# Reading a nanobody interface on a cupin barrel

The target is a cupin 2 conserved barrel domain-containing protein from Actinomycetes, possibly just one domain of it.

Target sequence: MSGAPDPRRSRAEAPGHAEPWDELGTELVLDEERVKCWIETVPPGERRPAHTHRHPWVTIVLSGAFCESLTEHGELIKKASLETGRVIFNRGDDLPMRHYVRNISDRTLTMVAIELRDGKD

The site consists of several strands and neighbouring loops, including the stretch from Leu76 to Ser81. The binder is a nanobody, numbered sequentially along its chain rather than by an antibody scheme.

Starting design: EVQLVESGGGTVQPGGSLRLSCEVSGTISSNSLMGWDRQAPGKQRELVATILSNGETYYADSVKGRFAISRDKDKNTVYLEMNNLKPEDTAVYYCDVNDNDDRSPFERSSWGQGTQVTVSS

In silico complex, binder last:
């Protein structure tokens, strides 16, 4: 529930409409022209809101879990074992792309999402 | 290329048991996840069970304690033992393989053609 674009959105007022969510995690921790970095935390059995990837990104798993990736309509895309310490480069071949993650293990998933921007946008 | 052939489906009464088998041919990575998904009429495809290369297993909450996934590494075959079957277990069951080394949360699993399980009173 990061209030991003934090200067552009009301902090306490989430929109009541179907606008795409562009936040990649629960907490924005770095916001630079060429790099944005998020921490994403998903407790056991929980999911995050569907969100949209618009740039290539790197995922670093800080605390691993077993998860599924789903379309915003709940259709299973992929299952993933996200082991602690794993680093994944997501090239973004089919962007923009919208999905959410659901943690189906009994451990908390914590990841860093590092969005790689080319700086022209 | 990976090919998946499911078998073992059928019609049973509530409380009955079935054993599904999936033969996997072709080359799969040593870090691939293997498992079963299902799709009931009018519903989205959902995870049923997954077995990791290290033997860890994960199940949907709706089947925990009733279903057991196992793998025969010598035959490259995955099994799903289904016990105490209920009408809500009626679905087409798909064997799946997920390459856990894939770099995209959007790349879909490989699935077979499915085997029908019908639980009717």
């Amino acid at each position: 529930m990061s209030g991003a674009p934090d200067p552009r959105r009301s902090r306490a007022e989430a929109p009541g409409h179907a606008e795409p969510w562009d936040e990649l995690g629960t907490e924005l921790v770095l916001d630079e022209e060429r790099v944005k970095c998020w921490i994403e935390t998903v407790p056991p059995g929980e999911r995050r809101p569907a969100h949209t990837h618009r740039h290539p990104w790197v995922t670093i798993v800080l605390s691993g879990a077993f998860c599924e990736s789903l379309t915003e309509h709940g259709e299973l895309i992929k299952k993933a074992s996200l082991e602690t310490g794993r680093v994944i480069f997501n090239r973004g071949d089919d962007l923009p792309m919208r999905h959410y993650v659901r943690n189906i293990s009994d451990r908390t998933l914590t990841m860093v999402a590092i969005e790689l921007r080319d700086g022209k946008d | 290329e990976v090919q998946l052939v499911e078998s073992g489906g059928g019609t049973v009464q509530p409380g009955g048991s079935l054993r599904l088998s999936c033969e996997v041919s072709g080359t799969i990575s040593s870090n691939s996840l293997m498992g079963w998904d299902r799709q009931a009429p009018g519903k989205q495809r959902e995870l049923v069970a997954t077995i990791l290369s290290n033997g860890e297993t994960y199940y949907a909450d709706s089947v925990k304690g009733r279903f057991a996934i196992s793998r025969d590494k010598d035959k490259n075959t995955v099994y799903l033992e289904m016990n105490n079957l209920k009408p809500e277990d009626t679905a087409v069951y798909y064997c799946d393989v997920n390459d856990n080394d894939d770099r995209s949360p959007f790349e879909r699993s490989s699935w077979g053609q499915g085997t029908q399980v019908t639980v009717s009173s």

Every structure and binding outcome here is a prediction, with no affinity experiment behind it. Each design is made from the current lead and compared with it.

## 1. Leucine 52 to phenylalanine

Binder Leu52, in CDR2, rests against target Phe66 and Ser81. What does an aromatic ring do here?

Result: Computed binding goes down sharply, and the starting design remains the current lead. No reliable binding arrangement emerges, perhaps because the ring is too bulky for this space.

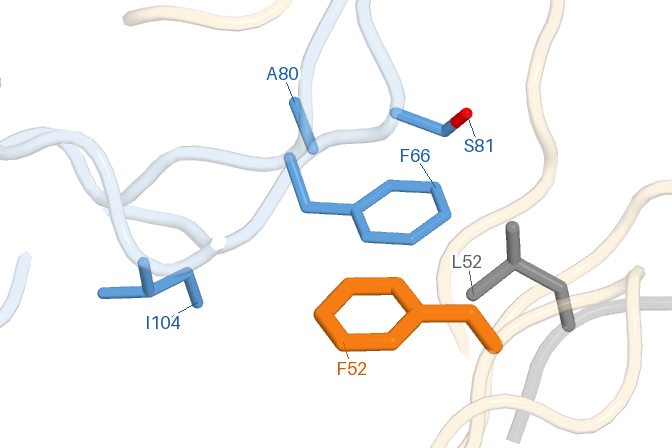
Leucine 52 to phenylalanine near target Phe66, Ala80, Ser81 and Ile104, with the old side chain gray, the new one orange and target residues blue. The close-ups each come from a single predicted structure, whose polar contacts are dashed; the text follows the consensus of the predictions, so the two can differ.

## 2. Serine 109 to alanine

Ser109, in CDR3, shares a main-chain hydrogen bond with target Ile77. Does its hydroxyl matter?

Result: The edit is predicted to strengthen binding and joins the current lead. Alanine keeps the bond, which needs no side chain, and binder Asp37 gains contact with target Leu76. Losing the hydroxyl may let the surfaces settle together.

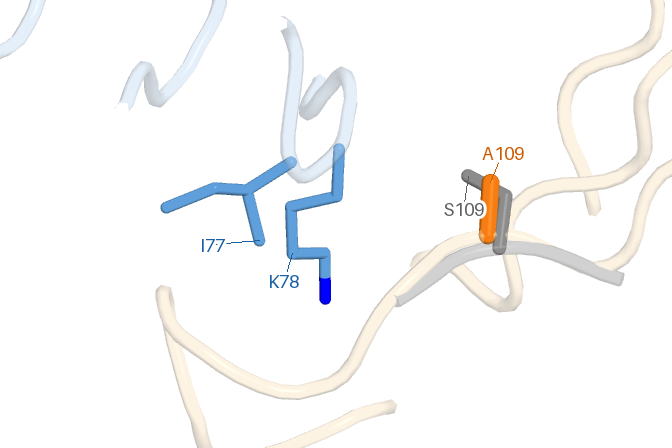
Serine 109 to alanine beside target Ile77 and Lys78.

## 3. Methionine 34 to leucine

Met34, in CDR1, has no consistent contact with the target. Can changing it make a difference?

Result: This is a better predicted binder and becomes the current lead. Leu34 also stays off the target, and binder Glu56 loses a salt bridge to target Arg107. The contacts do not explain the gain, which may arise within the nanobody's fold.

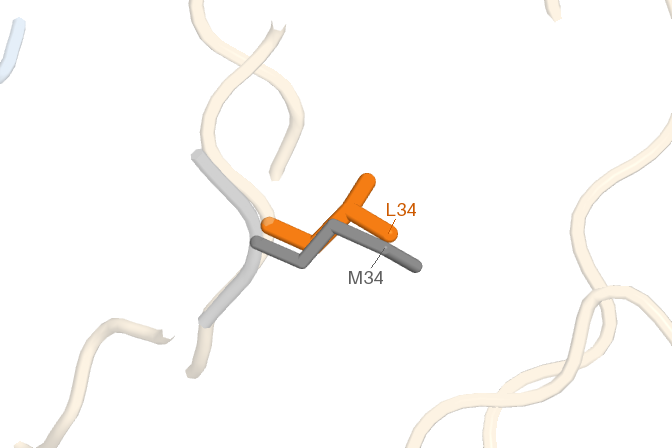
Methionine 34 to leucine, with no target residue near enough to draw.

## 4. Leucine 33 to isoleucine

Leu33, in CDR1, lies against target Lys79 and Ala80. Are these isomers interchangeable?

Result: The design is less likely to bind, by the model, and is set aside. Ile33 touches Phe66, Ala80 and Ser81 but leaves Lys79, while binder Trp36 loses its backbone hydrogen bond to that lysine. Branching nearer the backbone probably alters the fit.

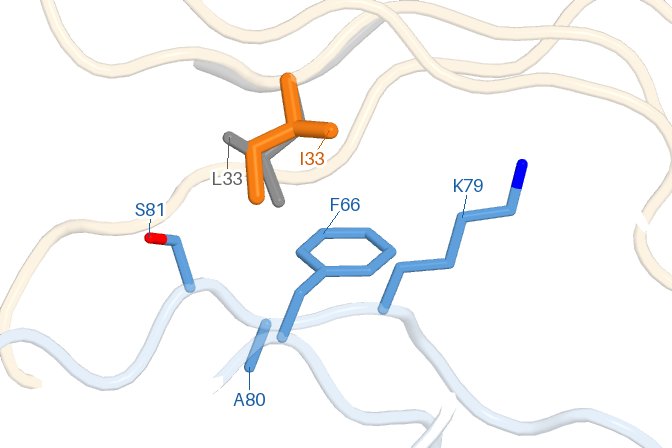
Leucine 33 to isoleucine among target Phe66, Lys79, Ala80 and Ser81.

## 5. Threonine 50 to aspartate

Thr50, in CDR2, touches target Phe66 and Lys79 and hydrogen-bonds to the lysine. How does a negative charge fare?

Result: The edit is expected to hurt badly and is dropped. Asp50 forms a salt bridge with Lys79, but binder Trp36, Asp37 and Gln44 each lose contacts. Binder Asp37 and Asp96 already pair with this lysine, so more charge may not repay the cost of shedding water beside Phe66.

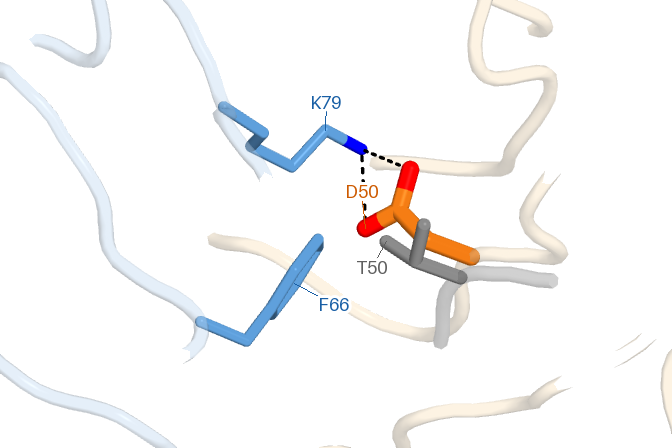
Threonine 50 to aspartate beside target Phe66 and Lys79.

## 6. Leucine 52 to valine

Leu52 still meets target Phe66 and Ser81. What happens with a shorter side chain?

Result: Computed binding holds about level, and the current lead keeps leucine. Valine reaches the same partners. Taken with the phenylalanine design, this suggests room for a modest aliphatic group but not a ring.

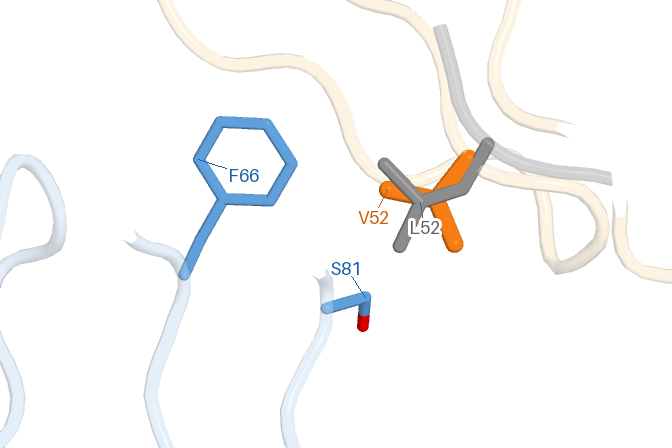
Leucine 52 to valine beside target Phe66 and Ser81.

## 7. Arginine 103 to histidine

Arg103, in CDR3, only grazes target Asn90. Does histidine change the picture?

Result: Predicted binding is essentially unchanged, so arginine stays. His103 leans on target Ile88, apparently trading one minor contact for another.

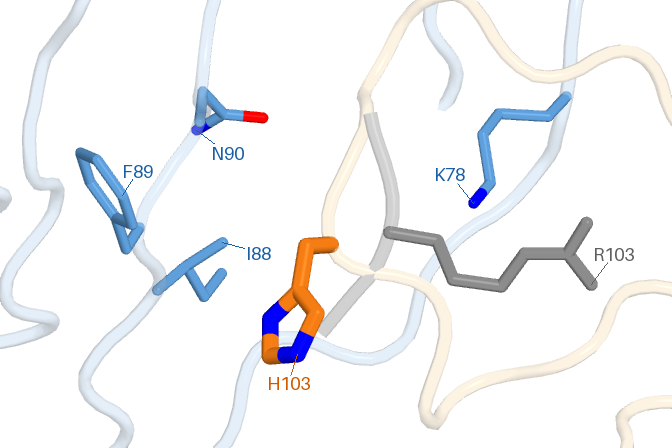
Arginine 103 to histidine near target Lys78, Ile88, Phe89 and Asn90.

## 8. Proline 105 to valine

Pro105, in CDR3, sits against target Trp57 and His99, and its backbone hydrogen-bonds to Ser69. Can valine stand in?

Result: This is a poorer predicted binder, and proline is retained. Val105 gives up those partners for Ile88, and binder Phe106 loses target His53. Proline's ring restricts the backbone and probably holds the loop in place.

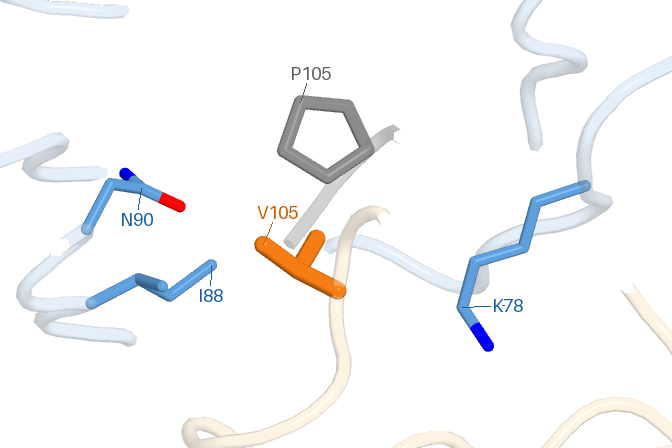
Proline 105 to valine near target Lys78, Ile88 and Asn90, with the old binder laid onto the new pose.

## 9. Leucine 33 to aspartate

Leu33 contacts target Lys79 and Ala80. How does an acid behave near that lysine?

Result: The edit is predicted to weaken binding greatly and is discarded. Asp33 hydrogen-bonds to Ser81 and forms no salt bridge, while binder Trp36 and Thr50 lose contacts with Lys79. Given the isoleucine result, both leucine's shape and its nonpolar character seem to count.

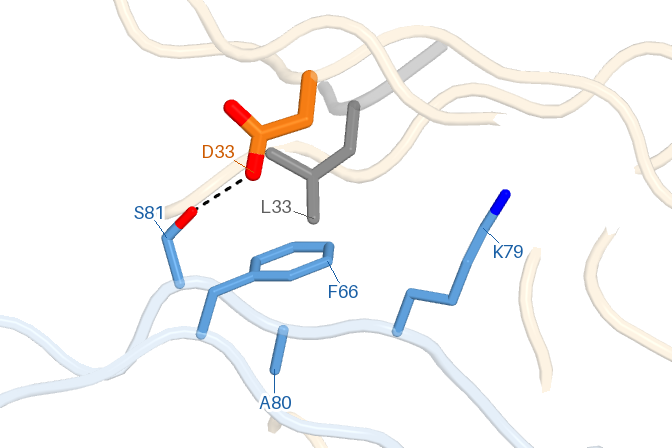
Leucine 33 to aspartate among target Phe66, Lys79, Ala80 and Ser81.

## 10. Asparagine 31 to glutamine

Asn31, in CDR1, just brushes target Arg86. What does a longer amide do?

Result: Computed binding goes down, and the current lead stands. Gln31 finds no lasting partner, and target Phe66 exchanges contact with binder Leu47 for Leu33. These shifts do not clearly explain the loss.

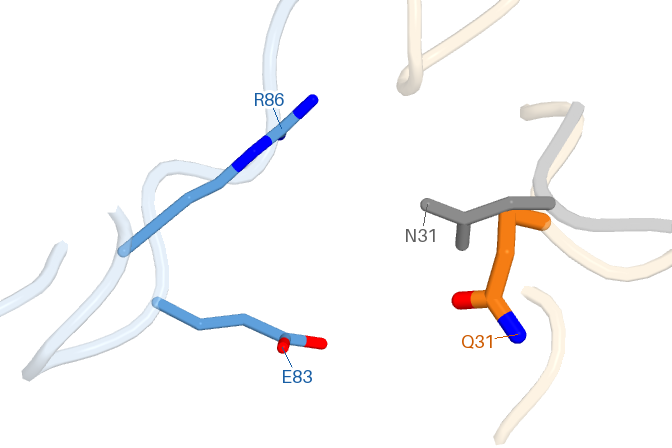
Asparagine 31 to glutamine near target Glu83 and Arg86.

## 11. Phenylalanine 106 to glycine, glutamate 107 to aspartate

In CDR3, Phe106 nestles among target His53, Trp57, Leu95, Met97 and His99, while Glu107 skims Ile77 and Lys78. What follows when both shrink?

Result: The design is about as likely to bind, by the model, and is not adopted. Gly106 only grazes Ile77 and Met97, Asp107 approaches the like-charged target Asp94, and binder Pro105 picks up Met97. The contacts do not explain why losing the ring costs so little, and neither edit is tested alone.

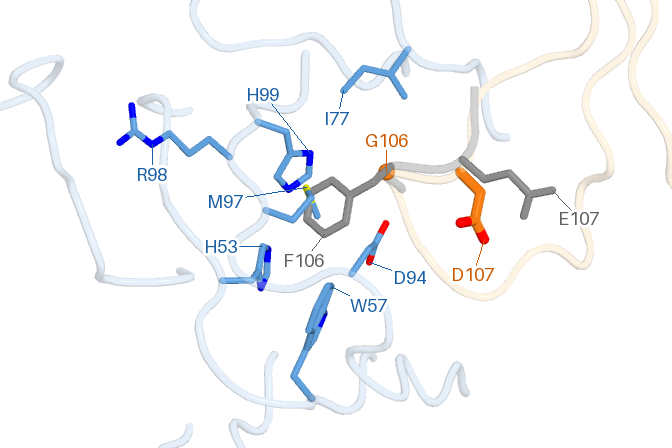
Phenylalanine 106 to glycine and glutamate 107 to aspartate near target His53, Trp57, Ile77, Asp94, Met97 and His99.

## 12. Tyrosine 58 to aspartate

Tyr58, in CDR2, lies against target Phe66 and Ser105 and hydrogen-bonds to Arg107. How does an acid compare?

Result: This is a much poorer predicted binder, so tyrosine stays. The model cannot place the nanobody with confidence. Aspartate is probably too short and polar to replace the ring against Phe66, even with an arginine nearby.

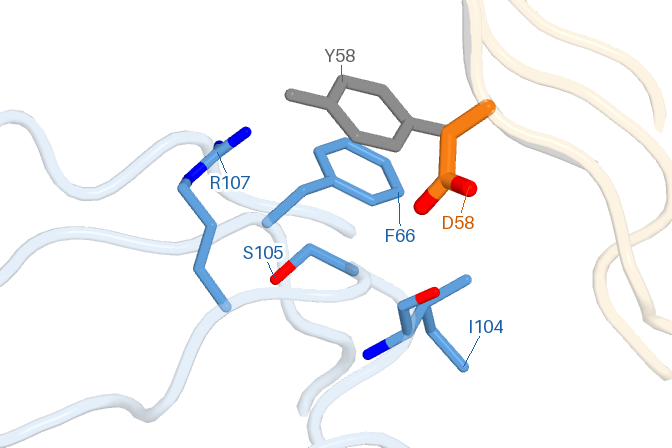
Tyrosine 58 to aspartate near target Phe66, Ile104, Ser105 and Arg107, with the variant laid onto the earlier design's pose.

## 13. Threonine 50 to serine, asparagine 100 to glutamine

Thr50 meets target Phe66 and Lys79, while Asn100, in CDR3, touches Ser81 and hydrogen-bonds with Ser81 and Arg86. What do these conservative edits do together?

Result: The pair is expected to hurt and is left behind. Ser50 still hydrogen-bonds to Lys79 but no longer lies snugly against it, and Gln100 keeps only the bond to Ser81's backbone. Either edit could be responsible.

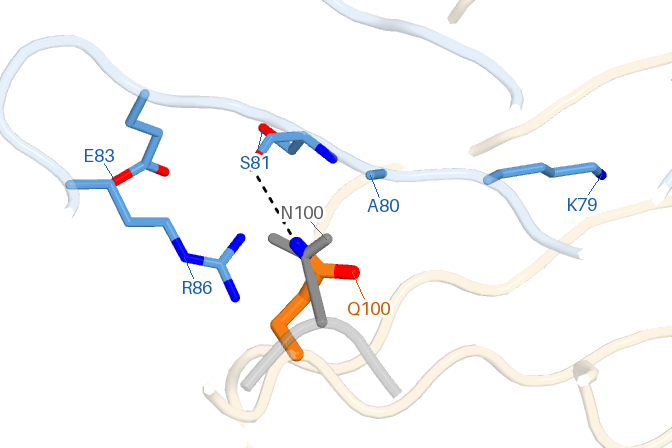
Asparagine 100 to glutamine near target Lys79, Ala80, Ser81, Glu83 and Arg86.

## 14. Aspartate 102 to serine, arginine 103 to serine

In CDR3, Asp102 lightly touches target Arg86 and Ile88, and Arg103 grazes Asn90. What happens without their charges?

Result: Computed binding goes up, and both edits enter the current lead. Ser102 brushes Lys78 and Arg86, while Ser103's backbone hydrogen-bonds to Asn90. Small, neutral residues may let the loop approach more closely, though the credit belongs to the pair.

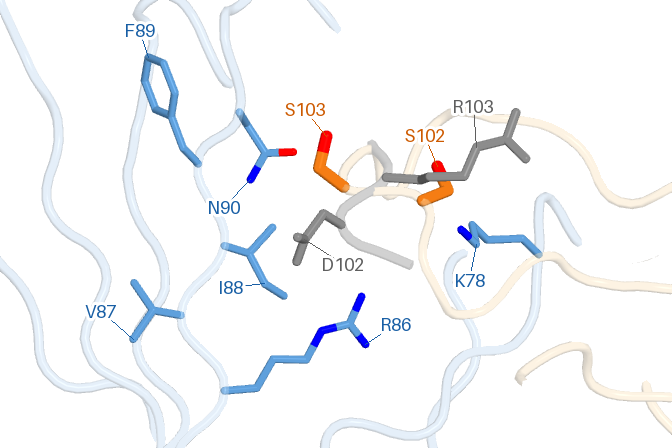
Aspartate 102 and arginine 103 to serine near target Lys78, Arg86, Ile88 and Asn90.

## 15. Asparagine 98 to serine, serine 103 to lysine

Asn98, in CDR3, lies along target Lys78 and Lys79 and hydrogen-bonds to the latter's backbone, while Ser103 bonds to Asn90. How does shortening one and lengthening the other play out?

Result: The edits are predicted to weaken binding and are not kept. Ser98 retains its hydrogen bond but loses Lys78, while Lys103 keeps Asn90 and adds Ile88. This design alone cannot separate their effects.

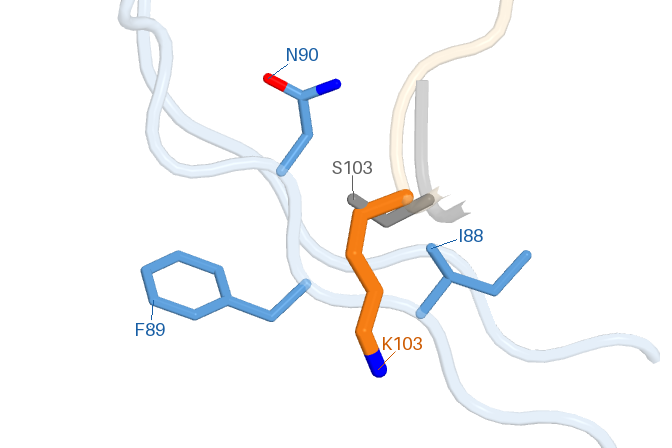
Serine 103 to lysine beside target Ile88, Phe89 and Asn90.

## 16. Asparagine 98 to serine

Asn98 spans target Lys78 and Lys79. What does serine do by itself?

Result: The design is less likely to bind, by the model, and the current lead stands. Ser98 again loses Lys78, binder Trp36 loses its bond to Lys79, and binder Asp37 leaves Leu76 and nears the like-charged target Glu68. Serine seems too short to keep this region seated, so the previous loss need not involve Lys103.

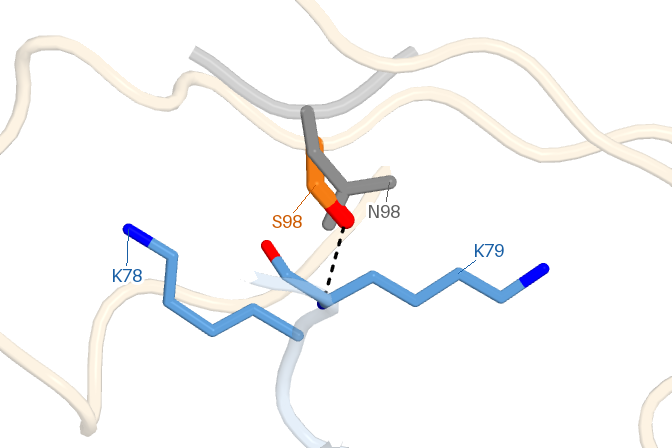
Asparagine 98 to serine beside target Lys78 and Lys79.

## What this target wants

The best design is number 14, which carries methionine 34 to leucine, aspartate 102 to serine, arginine 103 to serine and serine 109 to alanine. It is a far better predicted binder than the start, with a confidently modelled interface.

Final design: EVQLVESGGGTVQPGGSLRLSCEVSGTISSNSLLGWDRQAPGKQRELVATILSNGETYYADSVKGRFAISRDKDKNTVYLEMNNLKPEDTAVYYCDVNDNDSSSPFERASWGQGTQVTVSS

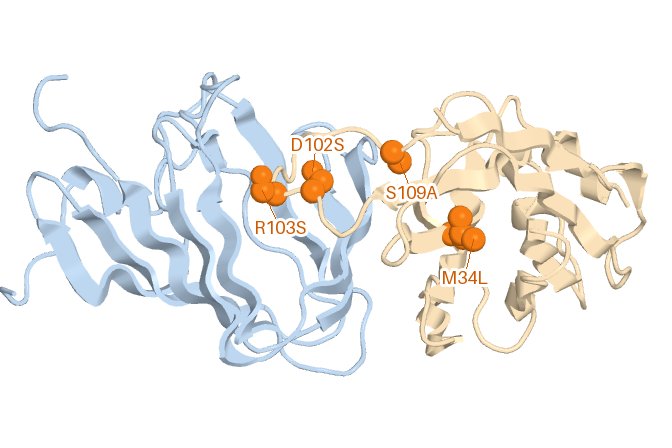
The whole final complex, with the target pale blue, the binder pale orange and side chains that differ from the start as orange spheres.

The modelled interface centres on target Lys79 and Phe66. Lys79 forms salt bridges with binder Asp37 and Asp96, and hydrogen bonds with Thr50, Asn98 and the backbones of Trp36 and Ala49. Phe66 is covered by binder Leu47, Thr50, Leu52 and Tyr58.

On the binder, the predictions favor leucine at 33, neutral threonine at 50, a modest aliphatic residue at 52, tyrosine at 58 and asparagine at 98. They also favor rigid proline at 105, asparagine at 31, leucine at 34, alanine at 109 and serines together at 102 and 103. Phe106 makes broad contact but may be dispensable.

The predictions weigh most heavily against acids at 33, 50 or 58 and phenylalanine at 52. Around Lys79 and Phe66, they favor a close fit over added charge.